Researcher: The target is a YbjN domain-containing protein from Alistipes sp., with this sequence: MKHSILLSICMAFLCIGTVRADNDLNAEQTRLRSEIQSYLRAEGYLPEIDSDGDIKFKKEGAVYYVSFRAADENPMYATLFRVFSYPEGYSRNTIVLATAELNLYKGVKVLCLDSSIRVEGGMFLRDARTFEYAFDKLMTQIDYVVGDFIDECDKVVAAN

The starting design is a 94-residue minibinder: SDDERNVAFARKSLRRIRERLRQMDRELTPEQEELLVEIRRLQAELARVLDDLDRVGDSDDDDEQDRLHRETKSAVRRLQNAYNSFLGFGDIEN

Predicted structure:
Amino acid sequence: MKHSILLSICMAFLCIGTVRADNDLNAEQTRLRSEIQSYLRAEGYLPEIDSDGDIKFKKEGAVYYVSFRAADENPMYATLFRVFSYPEGYSRNTIVLATAELNLYKGVKVLCLDSSIRVEGGMFLRDARTFEYAFDKLMTQIDYVVGDFIDECDKVVAAN
Amino acid sequence: SDDERNVAFARKSLRRIRERLRQMDRELTPEQEELLVEIRRLQAELARVLDDLDRVGDSDDDDEQDRLHRETKSAVRRLQNAYNSFLGFGDIEN
């Protein structure tokens, strides 16, 4: 049996995958990330780069991220987002149905992933100034979706 | 306007959270009891800011109105985050 060769290949893919996001940013994405961190510091936040290469910062106890896609895109694509566990007391189908109404909010979408919910605003950015211009509005829109989330789940339960 | 929409959202959030907490009929863990204390404090804070905004809304003090709108956004965010955490819908590590 040659199972050890297959296991070694799988371990190499796992190691490459866990590091790739930070190492795969191109020079423009790296500069954009640095400029966005500087903006966030100037606004009074304490941004950090996490192990995935995302910007992580807090606002009044809430945790936000800024992530960059690894693809060479022009304009560059970035997301401002929050991540949650699935709320207890609702079926996954109820939560997915609730997102239909929540996805009507401007500039924000809800992603029902395997083990988490992600509420994100996506941006195609020429530069950090585009991020700075959109930031407060996207934060507000994310807050609206997060604030209405449980109520929308309750509405789905009541309707069914 | 954005300010009017933010105030409407804050008033809705305050009403809905009060209604749901009144109707709750279950035992709480110690952690949930601590969160409920915090939620009630934040409810009182948001109610106070909204009352102040109503009072100033009949005046010409534009700077105070702007400050109170900013405080309304902050207060409802903190209340909503505490309430969501109480229901198990809190932030997790990405």

How does it sit?

Modeller: The binder's first and third helices lie against a target helix running through K137, Y144, G147 and D154, and the third also reaches the target's E60 and R82. The binder's tail, G88 to N94, follows a target strand around V83. Structures and outcomes alike are computed rather than measured, with each change in binding reflecting how a structure prediction rates that variant's interface.

Researcher: The binder's K12, in helix 1, forms a salt bridge with the target's D148. What does K12→L do?

Modeller: It is predicted to be damaging. Leucine finds no steady partner, and the binder's R20 loses its hydrogen bond to the target's Y90. This acidic patch probably needs the positive charge.

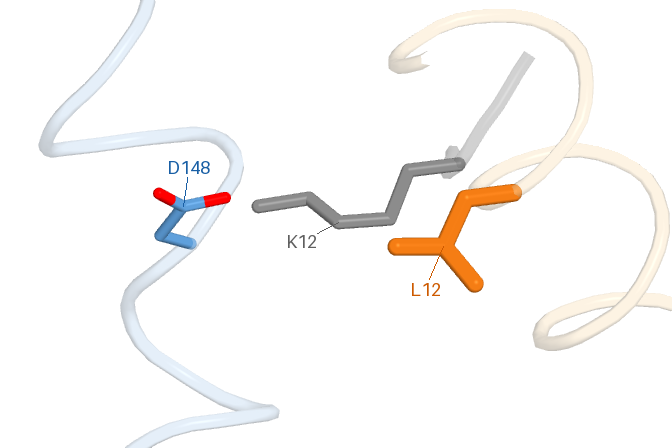
K12→L beside the target's D148, with the old side chain gray, the new one orange and target residues blue. In every panel, a dashed line is a polar contact in that particular model; some don't hold up in repeat predictions, and the text doesn't count them.

Researcher: What about N81→E with N94→H? N81, in helix 3, hydrogen-bonds to the target's R82, while the terminal N94 bonds to the target's D54 and Y65 and rests on Y65, F81 and V83.

Modeller: The modelled interface deteriorates. Glutamate makes a salt bridge with R82, and histidine keeps the asparagine's contacts. Elsewhere, the binder's R5 and R78 come off the target's Y144 and E60, but neither edit can be singled out as the cause.

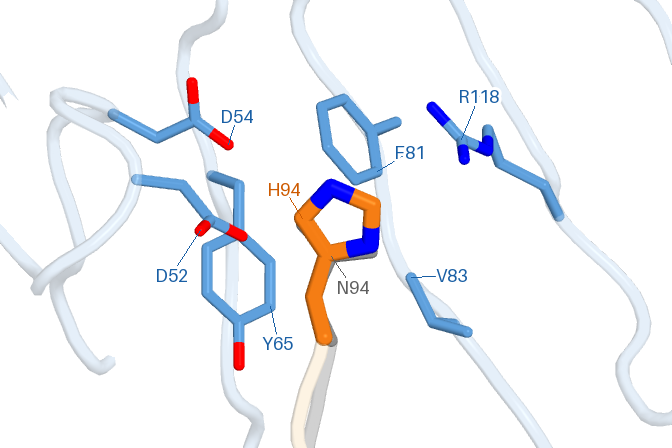
N94→H among the target's D54, Y65, F81 and V83.

Researcher: K73, in helix 3, only grazes the target's T140. And K73→L?

Modeller: That is predicted to be neutral. Leucine grazes T140 too, so there seems little to gain or lose. We keep the starting design.

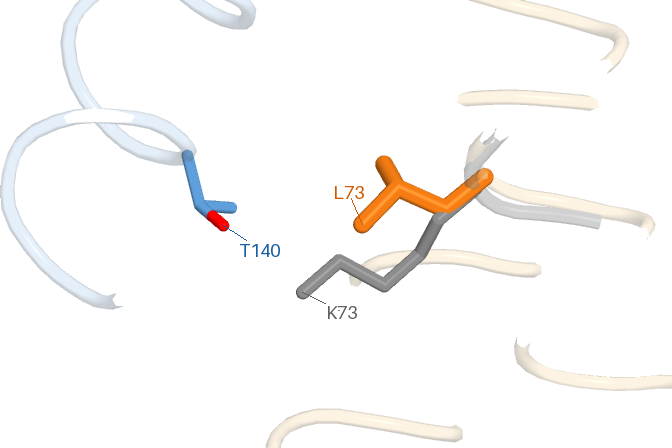
K73→L next to the target's T140.

Researcher: Suppose N81→D comes with G90→H. N81 has its hydrogen bond to R82, and G90, in the tail, just brushes the target's V83, F84 and S85.

Modeller: The pair is expected to help, and this variant becomes the best design so far. Aspartate forms a salt bridge with R82, and histidine hydrogen-bonds to S85, including backbone to backbone. Charge pairing and a better-fastened tail are both plausible reasons, though their shares are unknown.

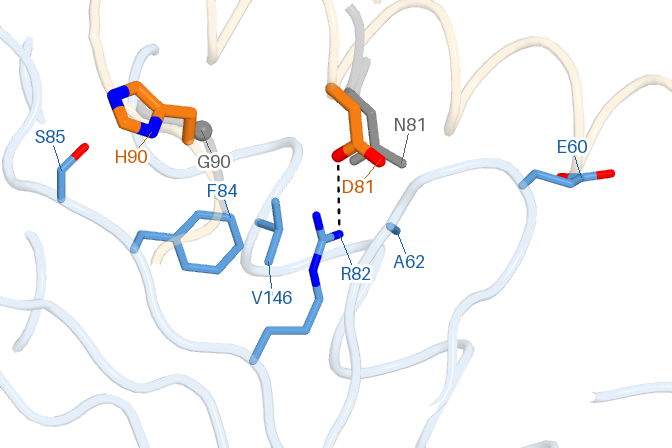
G90→H and N81→D near the target's R82, F84 and S85.

Researcher: On that design, K73 hydrogen-bonds to T140, and the tail's D91 pairs with the target's R82 and bonds to the V63 backbone. How do K73→E and D91→E fare together?

Modeller: They are disfavored by the calculation. E91 keeps those links and adds packing on the target's A62 and F84, but E73 loses the T140 bond. An acid so near the target's acidic helix may be unwelcome, though either edit could be responsible.

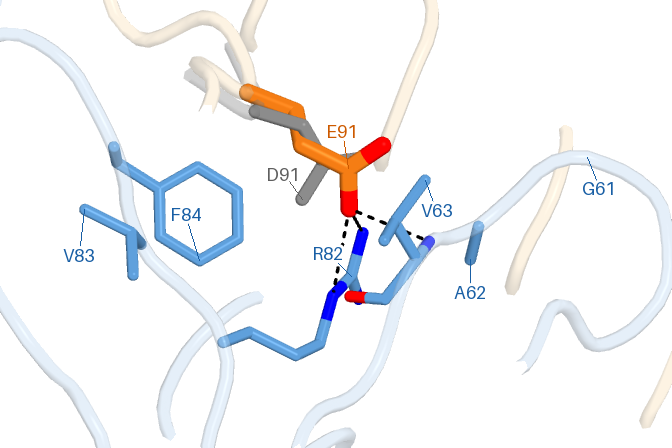
D91→E beside the target's A62, V63, R82 and F84.

Researcher: N84, in helix 3, hydrogen-bonds to the backbone of the target's V146. What happens with N84→Y?

Modeller: It is expected to hurt. Tyrosine bonds to the V146 and G147 backbone and lies against V146 and I150, yet the binder's F9, K73 and S74 all lose contacts. The bulky ring may make its local gains by unseating the helices.

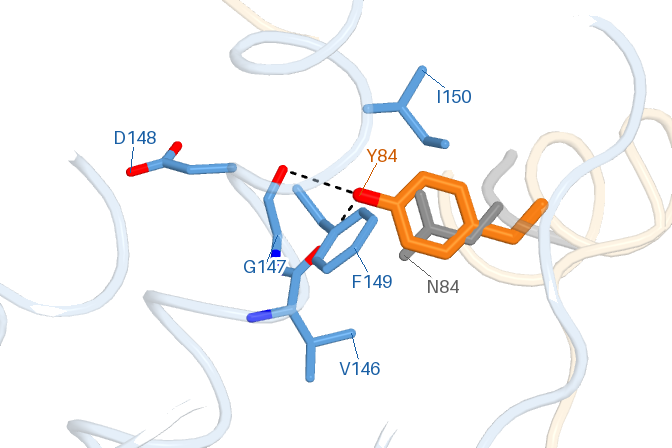
N84→Y against the target's V146, G147 and I150.

Researcher: R77, in helix 3, pairs with the target's E60, bonds to the K59 and E60 backbone, leans on D143 and sits near the like-charged R82. What of R77→L?

Modeller: It is predicted to be tolerated, with no gain to carry forward. Leucine simply nestles against K59 and E60. Shedding the repulsion from R82 may offset the lost polar bonds.

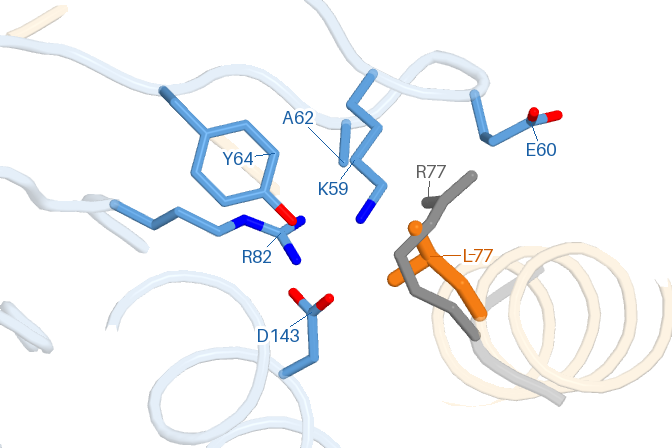
R77→L among the target's K59, E60, R82 and D143.

Researcher: Its neighbor R78 rests against the target's E60. How does R78→S do?

Modeller: The modelled interface deteriorates sharply. Serine makes no lasting contact, and the binder's R77 loses its bond to the E60 backbone. Serine is probably too short to cover this target loop.

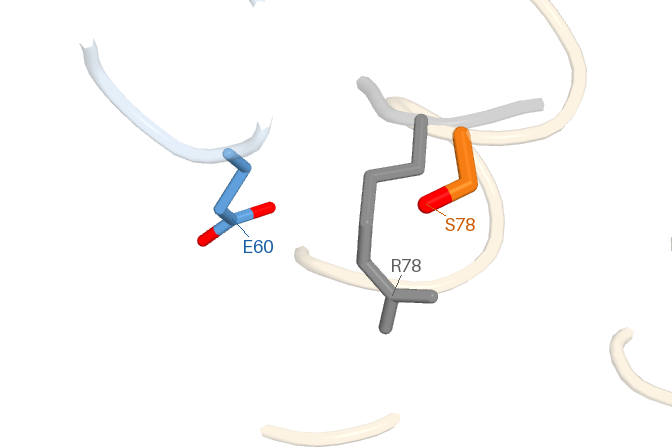
R78→S opposite the target's E60.

Researcher: And R78→W, replacing that same contact with E60?

Modeller: The calculation sees essentially no change, so arginine stays. Tryptophan lies across the target's E60 and G61, suggesting that bulk matters here more than charge.

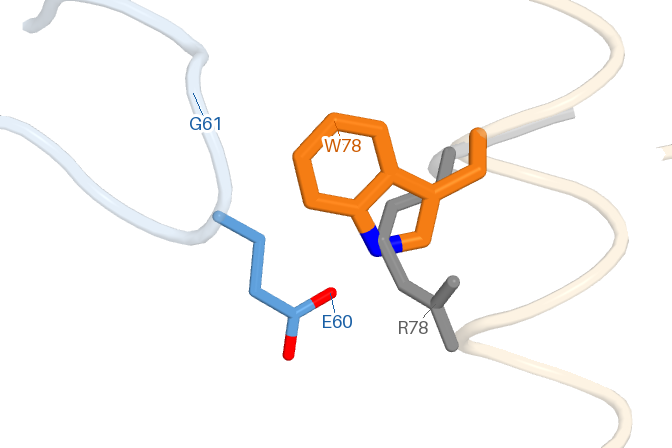
R78→W beside the target's E60 and G61.

Researcher: What if the arginine on E60 is replaced through R78→N?

Modeller: That is predicted to be strongly deleterious. Asparagine hardly reaches E60, and the binder's D2, F9 and K73 lose contacts too. Together with serine and tryptophan, this points to a need for a large side chain.

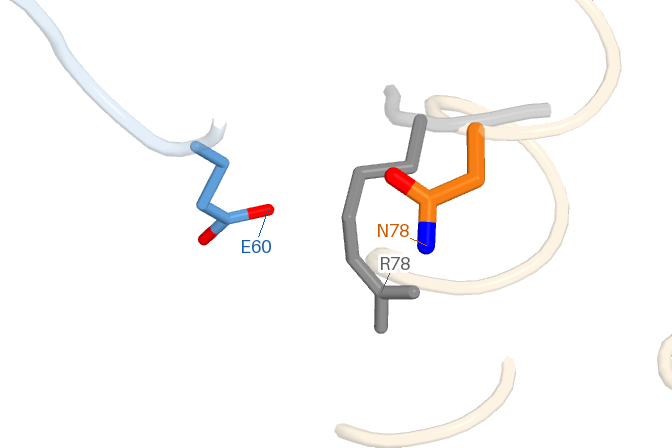
R78→N opposite the target's E60.

Researcher: The tail's F89 sits among the target's F84, P87, I117, F149 and I150. What does F89→Q do?

Modeller: It is expected to hurt badly. The prediction cannot place this variant with confidence, so its contacts are unknown. A polar amide is likely a poor substitute for a ring in that hydrophobic pocket.

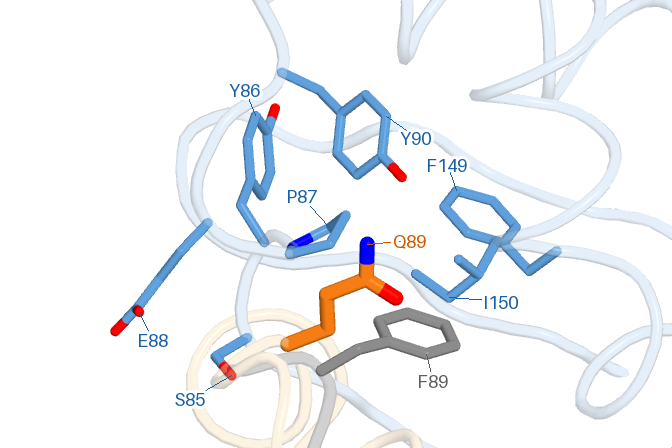
F89→Q, laid onto the earlier design's pose, near the target's P87, F149 and I150.

Researcher: Consider N6→L with E93→D. N6, in helix 1, hydrogen-bonds to the target's Y144, and the tail's E93 forms a salt bridge with the target's K56.

Modeller: The combination is predicted to be advantageous and becomes the best design so far. Leucine only skims Y144, while aspartate keeps the K56 bridge. These contacts don't explain the gain, and neither edit can claim it alone.

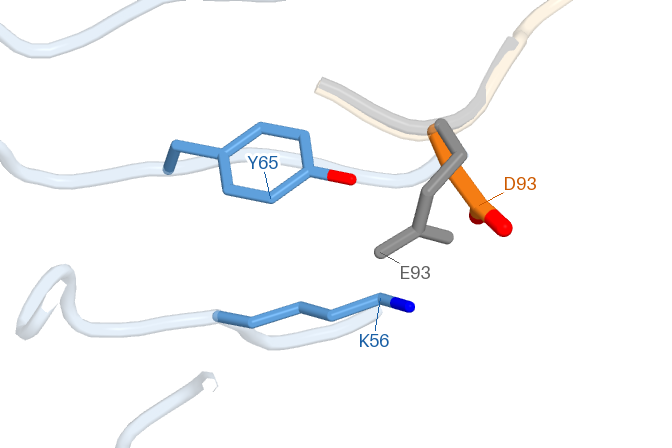
E93→D near the target's K56 and Y65.

Researcher: In that design, Q80 of helix 3 lies against the target's G147. How about Q80→N?

Modeller: The modelled interface improves, so this edit is carried forward too. Asparagine rests on the same glycine. A shorter amide may fit better where the helices come close, although the contacts show no difference.

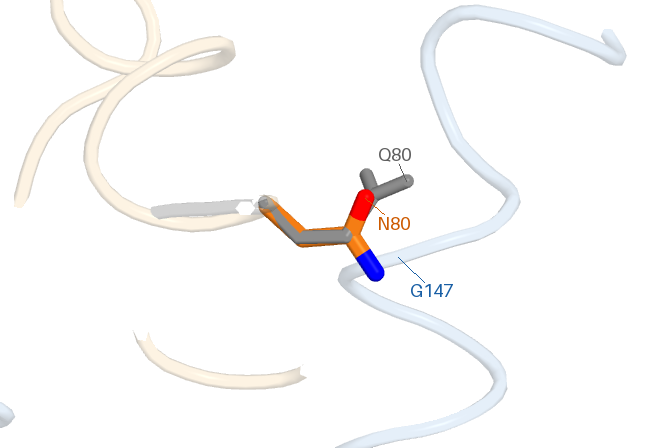
Q80→N facing the target's G147.

Researcher: F9, in helix 1, covers the target's Y144, G147 and D148, while the loop residue R26 has no steady target partner. What about F9→Y with R26→Q?

Modeller: Together they are predicted to be neutral, and neither is kept. Tyrosine hydrogen-bonds to the target's D143 and Y144 backbone and still rests on Y144 and D148, but no longer on G147. Q26 has no steady partner either.

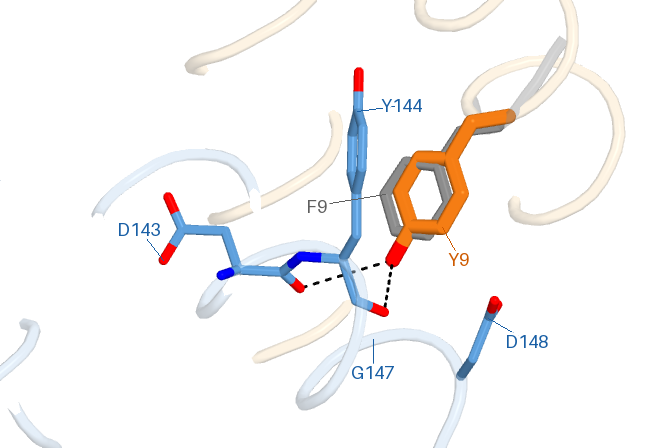
F9→Y along the target's D143, Y144, G147 and D148.

Researcher: And F9→Y alone, replacing the ring on Y144, G147 and D148?

Modeller: It is predicted to be tolerated, without an advantage, so phenylalanine stays. The same backbone bonds appear, but packing narrows to Y144. The new bonds may merely repay the lost packing.

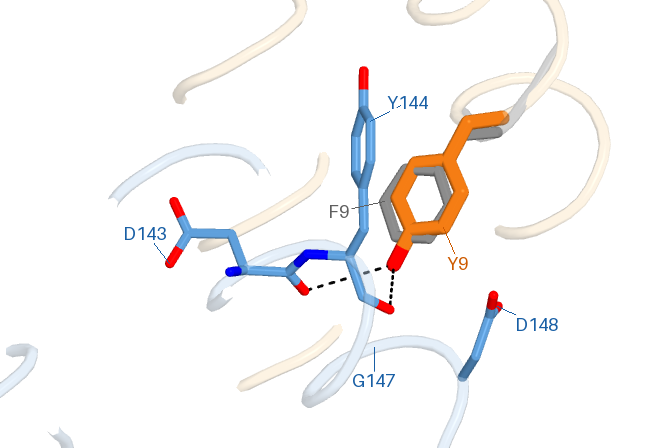
F9→Y alone beside the target's D143, Y144, G147 and D148.

Researcher: The binder's D81 holds a salt bridge with the target's R82. What does D81→T do?

Modeller: The calculation disfavors it. Threonine scarcely meets R82, and the binder's D91 loses its bond to the V63 backbone. The charge pair probably matters, though the earlier variant containing glutamate suggests that a bridge alone guarantees no gain.

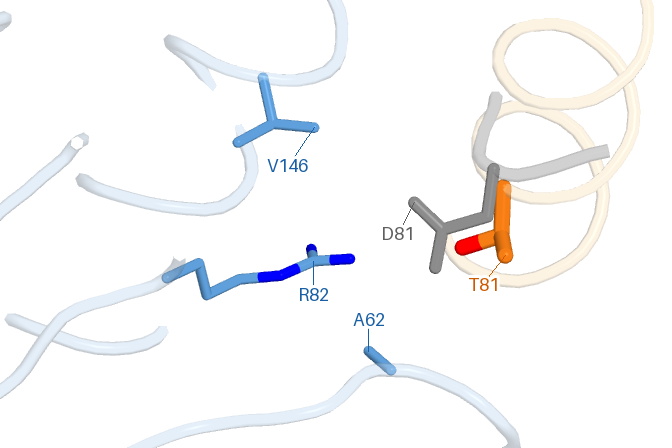
D81→T near the target's A62, R82 and V146.

Researcher: Which design comes out best overall?

Modeller: The one carrying N6→L, Q80→N, N81→D, G90→H and E93→D. Its interface is confidently modelled and predicted to be far better than the start's. Its sequence is: SDDERLVAFARKSLRRIRERLRQMDRELTPEQEELLVEIRRLQAELARVLDDLDRVGDSDDDDEQDRLHRETKSAVRRLNDAYNSFLGFHDIDN

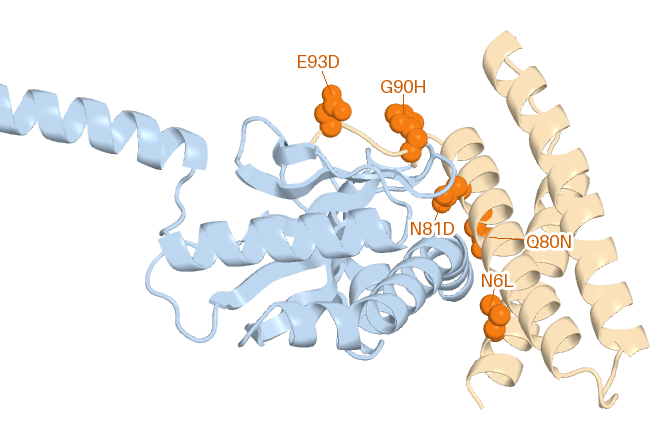
The final complex, with the target pale blue, the binder pale orange and side chains that differ from the start as orange spheres.

Researcher: So what does this target want from a binder?

Modeller: The predictions favor phenylalanine at binder position 89 for the hydrophobic pocket and a large side chain at 78, arginine or tryptophan, over the target's E60. They also favor lysine at 12 facing the target's D148, aspartate at 81 facing its R82, and asparagine at 80 against its G147. Either phenylalanine or tyrosine serves at 9, and 77 accepts leucine.

The tail is best modelled hydrogen-bonded along the target's V83 and S85, with H90 and D93, though those two, like L6, are favored only as parts of paired edits. The calculation argues against small residues at 78, a polar amide at 89, a bulky ring at 84, and removing the charge at 12 or 81.